# Reshaping a Nanobody Interface on a DUF4177 Domain

Target, a DUF4177 domain-containing protein from Actinomycetes: MAEYETHQLQLPRTVSRRVVRQLLVDRAERGGWELLRVRVHPDGRRVVTLRRRIIRVTKTMPPTGAWASAL

Starting binder, a nanobody: EVQLLESGGGLVQPGGSLRLSCAASGRTFGINLMAWFRQAPGKERELVSEIYGGRVKNYADSVKGRFTISRDNSKNTLYLQMNSLKPEDTAVYYCNALDLFSRTVNDYWGQGTLVTVSS

Backbone model:
């Protein structure tokens, strides 16, 4: 089952599109973040929602004979 | 806390040059966007130029080819080289700094330095 975490950034209206694009590149390279959504509010603020996949690591492997019939 | 202090403003003739400096001090770790804004009398504050990560630069159309933004990351100092100055460049120039990776939208502003372009 794939799980994701999200992160939101609020950017003032004065931040240029060029800067936002490079920010997204940097977040992808330095954490595997991908763009989920950009919302532009009426006052010009951008809310950028990023997501990345959560990777779970199992500490123990199930026994090969974890079948109850192996009793 | 980040504190920004501008310097280098003054009176200059049309066609002249000035170099503005902005020294950043305090908790400057993580600041990745710096910018120059200006506000002329009776006008709203406008973006002049910005620099992200020391590389990605943007300029207002009215200053392209005349102004150059740069940043010395080792000294946390932002510069604006202003050439071929015109009377319409007369304004108070403000330094601005932002950490784009922070969850907050709060940014930091200097007190401003006055540039007057006049005969």
């Amino acid at each position: 089952m794939a799980e994701y975490e999200t992160h939101q950034l609020q950017l003032p209206r004065t931040v240029s599109r060029r800067v936002v694009r490079q920010l997204l590149v940097d977040r992808a390279e330095r954490g595997g973040w991908e763009l989920l959504r950009v919302r532009v509010h009426p006052d010009g603020r951008r809310v950028v929602t990023l997501r990345r996949r959560i990777i779970r690591v199992t500490k123990t492997m199930p026994p090969t004979g974890a079948w109850a019939s192996a009793l | 806390e980040v504190q920004l202090l501008e310097s280098g403003g003054g009176l200059v003739q049309p066609g002249g040059s000035l170099r503005l400096s902005c020294a950043a001090s305090g908790r400057t770790f993580g600041i990745n966007l710096m910018a120059w804004f200006r506000q002329a009398p009776g006008k709203e504050r406008e973006l002049v130029s910005e620099i992200y990560g020391g590389r990605v630069k943007n300029y207002a159309d009215s200053v392209k080819g005349r102004f150059t933004i740069s940043r010395d990351n080792s000294k946390n100092t932002l510069y604006l080289q202003m050439n071929s100055l015109k009377p319409e460049d007369t304004a108070v120039y403000y330094c601005n700094a932002l950490d784009l990776f922070s969850r907050t939208v709060n940014d930091y502003w200097g007190q401003g330095t006055l540039v007057t372009v006049s005969s």

## The site and the starting contacts

Residues are numbered sequentially along each chain as shown, not by an antibody numbering scheme. The nanobody sat against a target surface built from a strand (T6 to L11), a loop (P12 to S16) and a helix running from R18 to R27. This surface mixes greasy residues, such as V15, V19 and L23, with charged ones, notably R18, D26 and R27.

In the starting model, L33 of CDR1 rested on V15 and V19. In CDR2, E50 hydrogen-bonded to S16 and touched V19, Y52 covered V19, Q22 and L23 while hydrogen-bonding to D26, and the backbone of K57 bonded to R18. In CDR3, L98 met P12, L100 met V15 and L23, F101 met L23 and R27, and V105 met Q10. Framework residue F37 lay on T14.

All the structures and outcomes below were computed by a predictive model, and none has been checked by experiment.

## The center: positions 33, 50, 98 and 100

The first mutant combined E to F at position 50 with L to S at position 98. Effect: strongly unfavorable for predicted binding. Both original residues stayed. E50 had bonded to S16 and touched V19, while L98 had covered P12; neither new side chain was placed reliably. Phenylalanine cannot replace the charge of glutamate, and serine offers less greasy surface than leucine, so either change may have contributed. The pair does not say which mattered more.

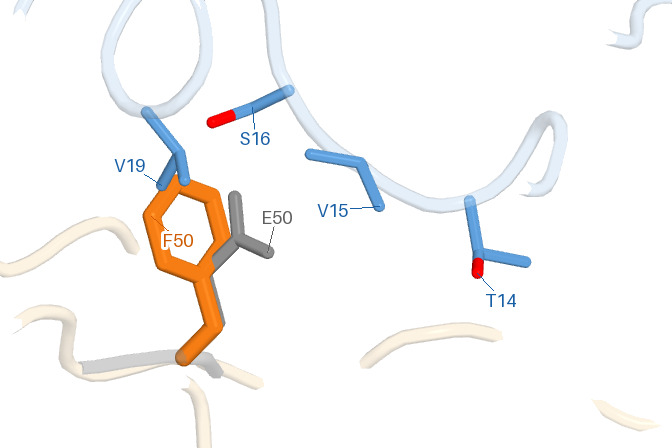
E to F at position 50, laid onto the earlier design's pose, with the old side chain in gray, the new one in orange and target residues T14, V15, S16 and V19 in blue. The close-ups each come from a single predicted structure, whose polar contacts are dashed; the text follows the consensus of the predictions, so the two can differ.

The next mutant carried L to F at position 33 and L to I at position 100. In our computational screen, the pair was predicted to weaken binding, and the best design so far was unchanged. L33 had packed against V15 and V19, and L100 against V15 and L23. The model gave no dependable placement for either replacement. All these side chains are greasy, so a change of shape is the likelier problem, though the contacts cannot confirm it.

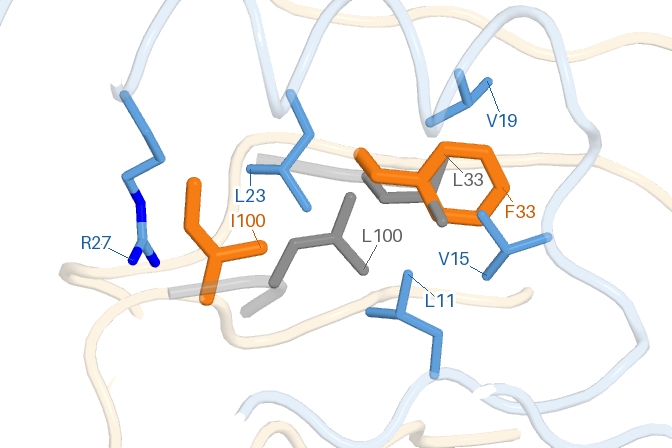
L to F at position 33 and L to I at position 100, near target residues L11, V15, V19, L23 and R27.

Another mutant tested L to I at position 33 alone. In silico, its affinity was about on par with that of the best design so far, and L33 was kept. I33 touched the same two target residues, V15 and V19. Leucine and isoleucine are equally greasy and similar in size, which probably explains the small difference.

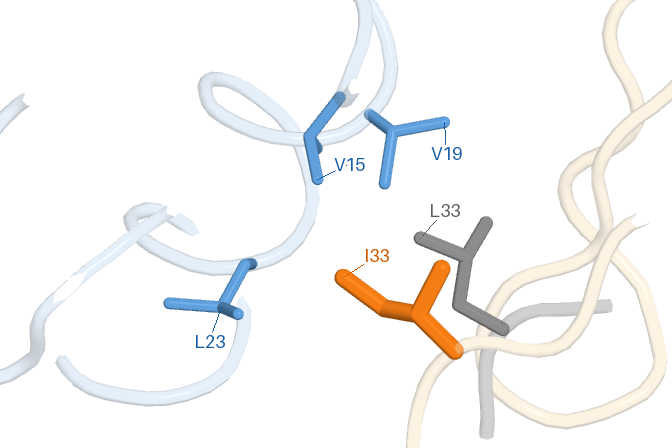
L to I at position 33, beside target residues V15, V19 and L23.

## Position 52 and the helix

Here Y to G at position 52 was joined by V to I at position 105. As a variant of the best design so far, this mutant was predicted to be a weaker binder, so Y52 and V105 remained. Y52 had spanned V19, Q22 and L23 and bonded to D26; V105 had touched Q10. Neither replacement had a trustworthy position. Glycine has no side chain with which to do tyrosine's work, a likely cause, although the effect of I105 was not separated.

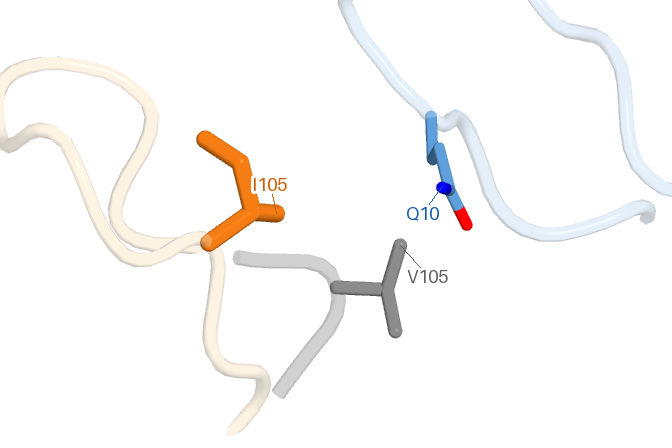
V to I at position 105, laid onto the earlier design's pose, with target residue Q10.

The following mutant made a single replacement, Y to L at position 52. Carrying it, the nanobody was probably a weaker binder than the best design so far, and Y52 stayed. Leucine is greasy enough to suit V19 and L23, but it has no polar group to bond with D26. That loss may account for the decline, although the model did not settle on a pose for L52.

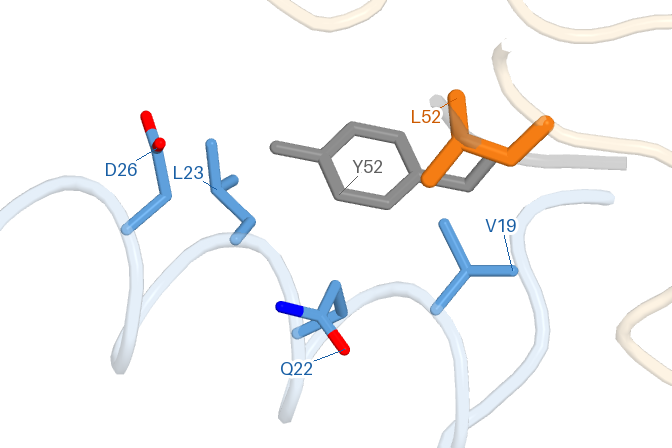
Y to L at position 52, with target residues V19, Q22, L23 and D26.

Y to H at position 52 was also tried alone. Carrying it, the nanobody was predicted to bind worse than the best design so far, which again kept Y52. Histidine is both aromatic and polar, but it is smaller than tyrosine and may cover V19, Q22 and L23 less fully. Its contacts could not be read with confidence.

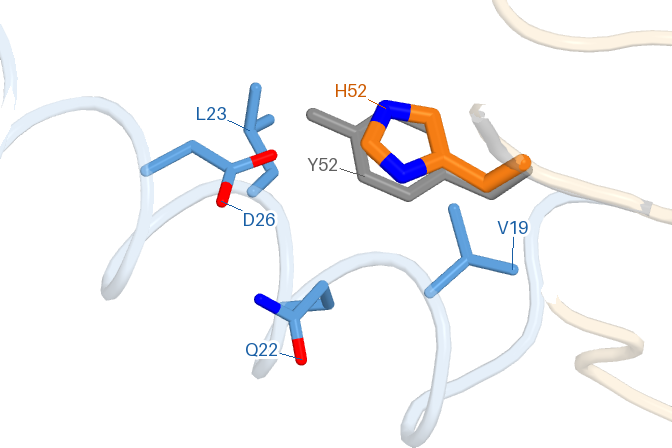
Y to H at position 52, laid onto the earlier design's pose, with target residues V19, Q22, L23 and D26.

The next mutant paired E to N at position 50 with Y to D at position 52. Effect: strongly unfavorable for predicted binding; neither replacement was retained. E50 had bonded to S16, and Y52 to D26. An aspartate at position 52 would put a negative charge near the acidic D26, a plausible source of repulsion. The new contacts were uncertain, however, and the two changes were not separated.

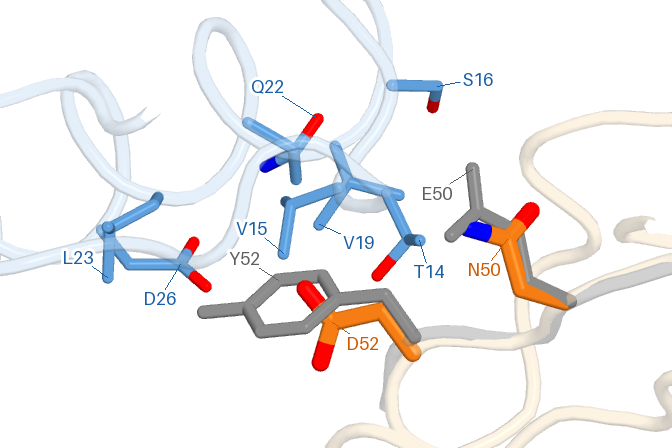
E to N at position 50 and Y to D at position 52, laid onto the earlier design's pose, with target residues T14, V15, S16, V19, Q22, L23 and D26.

## CDR3 and the R18 edge

Two CDR3 replacements came next, L to A at position 98 and L to F at position 100. In our computational screen, the pair was predicted to leave binding about unchanged, and both leucines were kept. The whole pose moved. A98 touched V19 instead of P12, while F100 covered Q22, L23 and D26 and its backbone bonded to R27. E50 exchanged its bond to S16 for a salt bridge with R18. New contacts appear to have offset the lost ones.

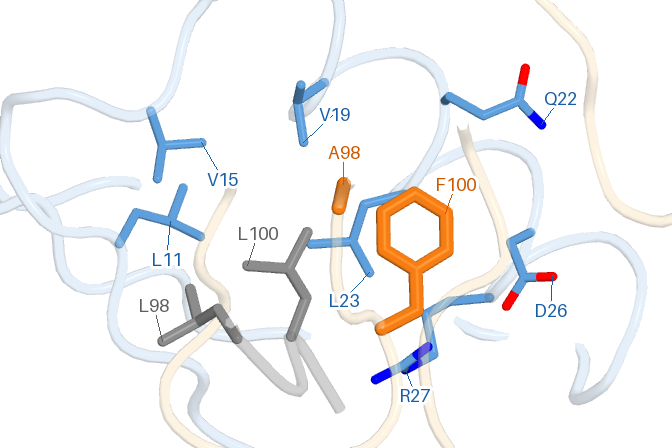
L to A at position 98 and L to F at position 100, among target residues L11, V15, V19, Q22, L23, D26 and R27.

A further mutant joined L to R at position 33 with N to E at position 58. In silico, its affinity was about on par with that of the best design so far, which kept L33 and N58. R33 gave up the greasy contacts with V15 and V19, and its side chain bonded to the backbone of T14. N58 had only grazed S16 and R18, whereas E58 formed a salt bridge with R18. That pairing of opposite charges may have compensated for the lost packing.

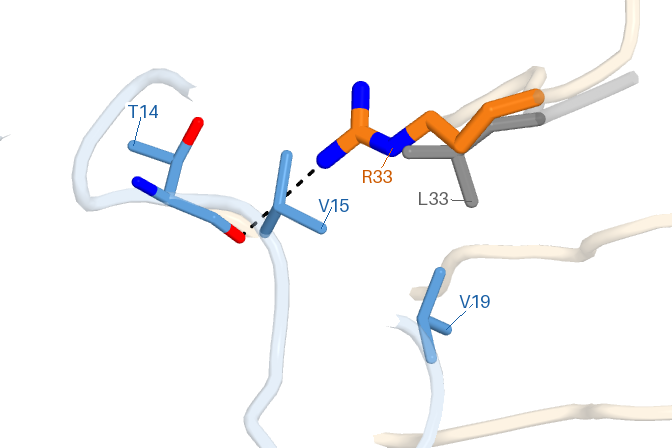
L to R at position 33, with target residues T14, V15 and V19.

E to N at position 50 was then tested alone. As a variant of the best design so far, this mutant was predicted to be a weaker binder, so E50 was retained. Asparagine is polar but shorter and uncharged, and may therefore be a poor substitute for the glutamate that bonded to S16 and touched V19. The model left its actual contacts unresolved.

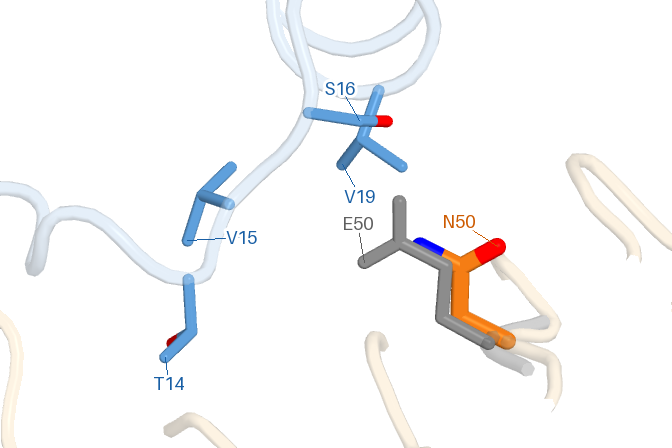
E to N at position 50, near target residues T14, V15, S16 and V19.

Another mutant carried N to Q at position 58 and L to G at position 100. With both, the nanobody was probably a weaker binder than the best design so far, which did not change. N58 had made only slight contact with S16 and R18, but L100 had packed on V15 and L23. Glycine removes that greasy side chain, a likely though unisolated cause; neither new residue was confidently placed.

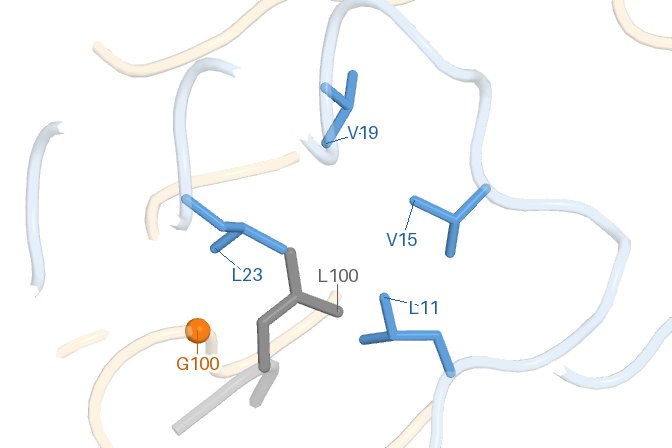
L to G at position 100, with target residues L11, V15, V19 and L23.

Next came V to T at position 56 with L to Y at position 100. Carrying both, the nanobody was predicted to bind worse than the best design so far, and neither was adopted. V56 had no lasting contact with the target, while L100 had met V15 and L23. Tyrosine is bulkier and more polar than leucine, so it may have fitted that greasy spot poorly. Its pose was too uncertain to show this.

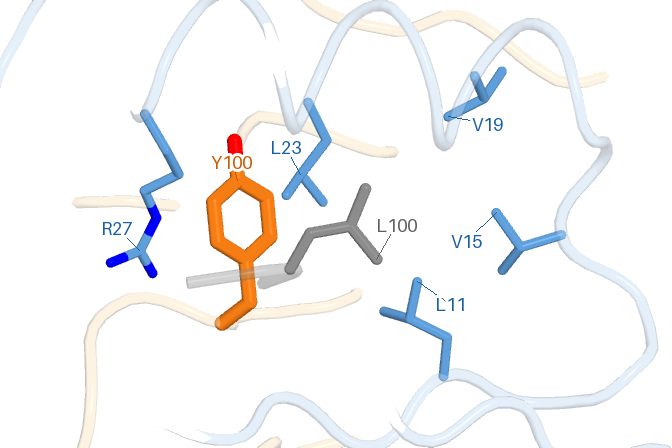
L to Y at position 100, with target residues L11, V15, V19, L23 and R27.

The following mutant combined Y to R at position 52 with L to I at position 98. Effect: unfavorable for predicted binding; the originals remained. Arginine could in principle attract D26, but it lacks the aromatic ring that Y52 had laid over V19, Q22 and L23. Neither R52 nor I98 had a reliable pose, and the share of each is unknown.

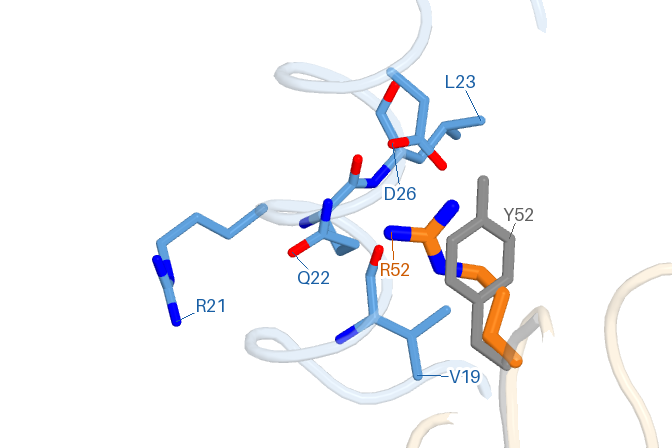
Y to R at position 52, laid onto the earlier design's pose, with target residues V19, R21, Q22, L23 and D26.

## D26, R27 and the P12–T14 loop

This mutant carried G to N at position 53 and F to T at position 101. In our computational screen, the pair was predicted to strengthen binding, and both replacements entered the best design so far. G53 had made no steady contact, whereas N53 hydrogen-bonded to D26. F101 had packed on L23 and R27, but T101 only brushed R27, and L100 lost its packing on L23. The new polar contact may outweigh those losses, though the pair was never split.

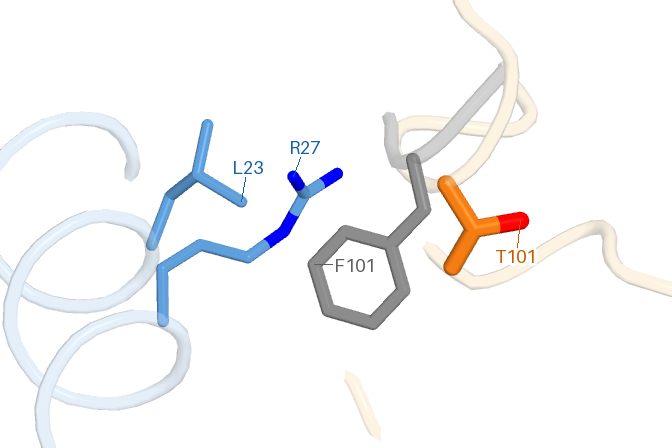
F to T at position 101, with target residues L23 and R27.

On that background, R to G at position 55 was combined with L to P at position 100. In silico, the mutant's affinity declined relative to the best design so far, and neither replacement was kept. R55 had formed a salt bridge with D26, and the backbone of L100 had bonded to R27; both contacts vanished. The pose shifted, and D107 and W109 lost their packing on P12 and T14. Proline's rigidity may have disturbed the loop, but the pair leaves this open.

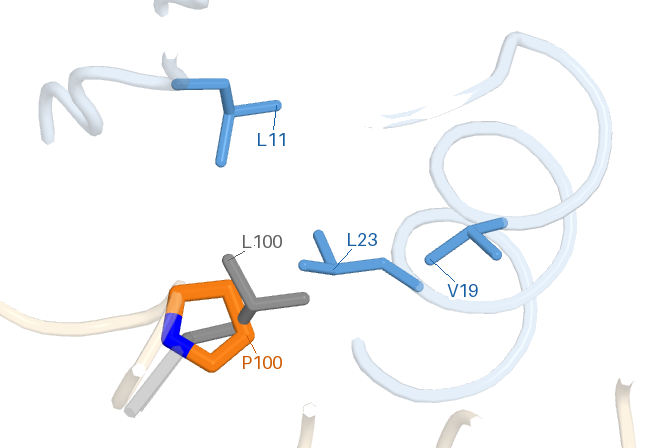
L to P at position 100, with target residues L11, V19 and L23.

D to E at position 107 was a single replacement. As a variant of the best design so far, this mutant was predicted to be a stronger binder, and E107 was carried forward. D107 had packed on P12; E107 did so too and added a hydrogen bond to T14. Glutamate keeps the negative charge on a longer side chain, which may explain the added reach. The salt bridge between R55 and D26 disappeared, evidently without cancelling the predicted gain.

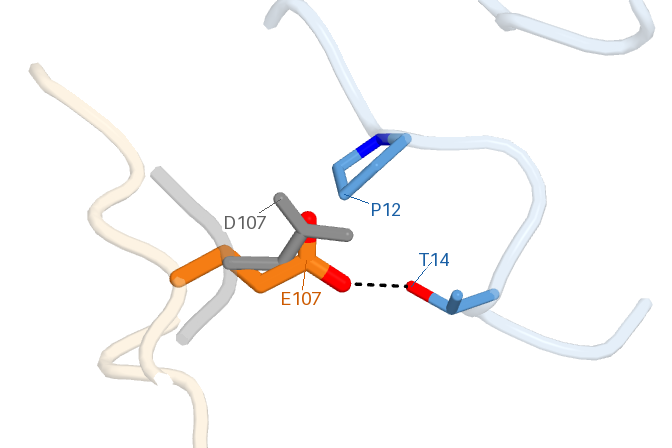
D to E at position 107, with target residues P12 and T14.

The next mutant joined R to K at position 55 with K to Q at position 57. Carrying both, the nanobody was probably a stronger binder than the best design so far, and both were adopted. R55 had only skimmed Q22 and D26, and K55 made no steady contact. K57 had grazed R18; Q57 packed on V19, and its backbone bonded to R18. Removing a positive charge beside R18 may have eased repulsion, although the two effects were not separated.

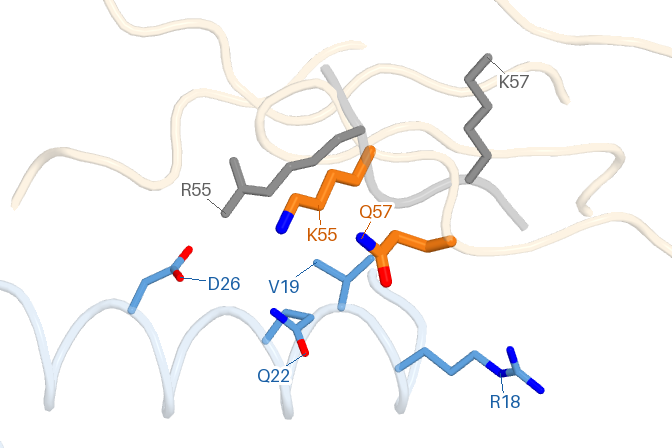
R to K at position 55 and K to Q at position 57, with target residues R18, V19, Q22 and D26.

## The final design

The overall best was this last mutant, which carried N53, K55, Q57, T101 and E107. It was predicted to bind far better than the starting design, with moderate confidence in the modelled interface.

Final binder: EVQLLESGGGLVQPGGSLRLSCAASGRTFGINLMAWFRQAPGKERELVSEIYNGKVQNYADSVKGRFTISRDNSKNTLYLQMNSLKPEDTAVYYCNALDLTSRTVNEYWGQGTLVTVSS

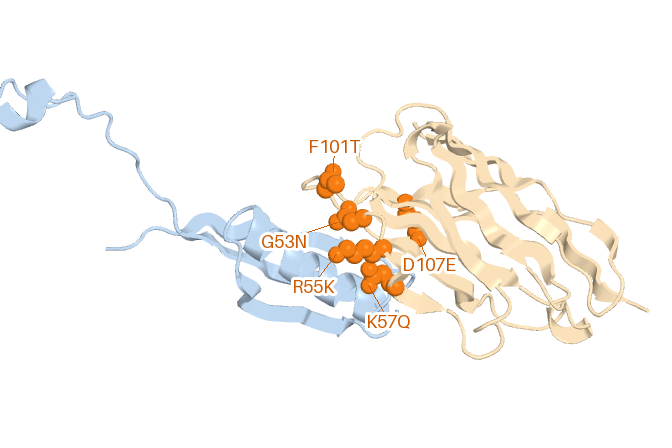
The whole final complex, with the target in pale blue, the binder in pale orange and the side chains that differ from the start as orange spheres.

## What this target wants from a binder

The predictions favor a large aromatic side chain with a polar group at position 52, where Y52 covers V19, Q22 and L23 and bonds to D26. Leucine and histidine each fell short alone; glycine, aspartate and arginine did so in pairs. At position 50 they favor glutamate, which bonds to S16: asparagine alone was worse, and phenylalanine was tested only in a pair.

Position 33 suits leucine or isoleucine against V15 and V19. Arginine was tolerated there alongside E58, while phenylalanine appeared only in a weaker pair. Leucine remains the safest choice at position 100, since isoleucine, glycine, tyrosine and proline all came in weaker pairs, though phenylalanine held level beside A98. L98 sits on P12 in the final model, but its own importance was not isolated.

Around the rim, the clearest single gain was glutamate at position 107, near P12 and T14. Asparagine at position 53, facing D26, and glutamine at position 57, beside R18 and V19, are promising but came with partners. The predictions advise against trimming Y52, shortening E50 or placing an acid near D26, the last with some doubt because D52 was never tested alone.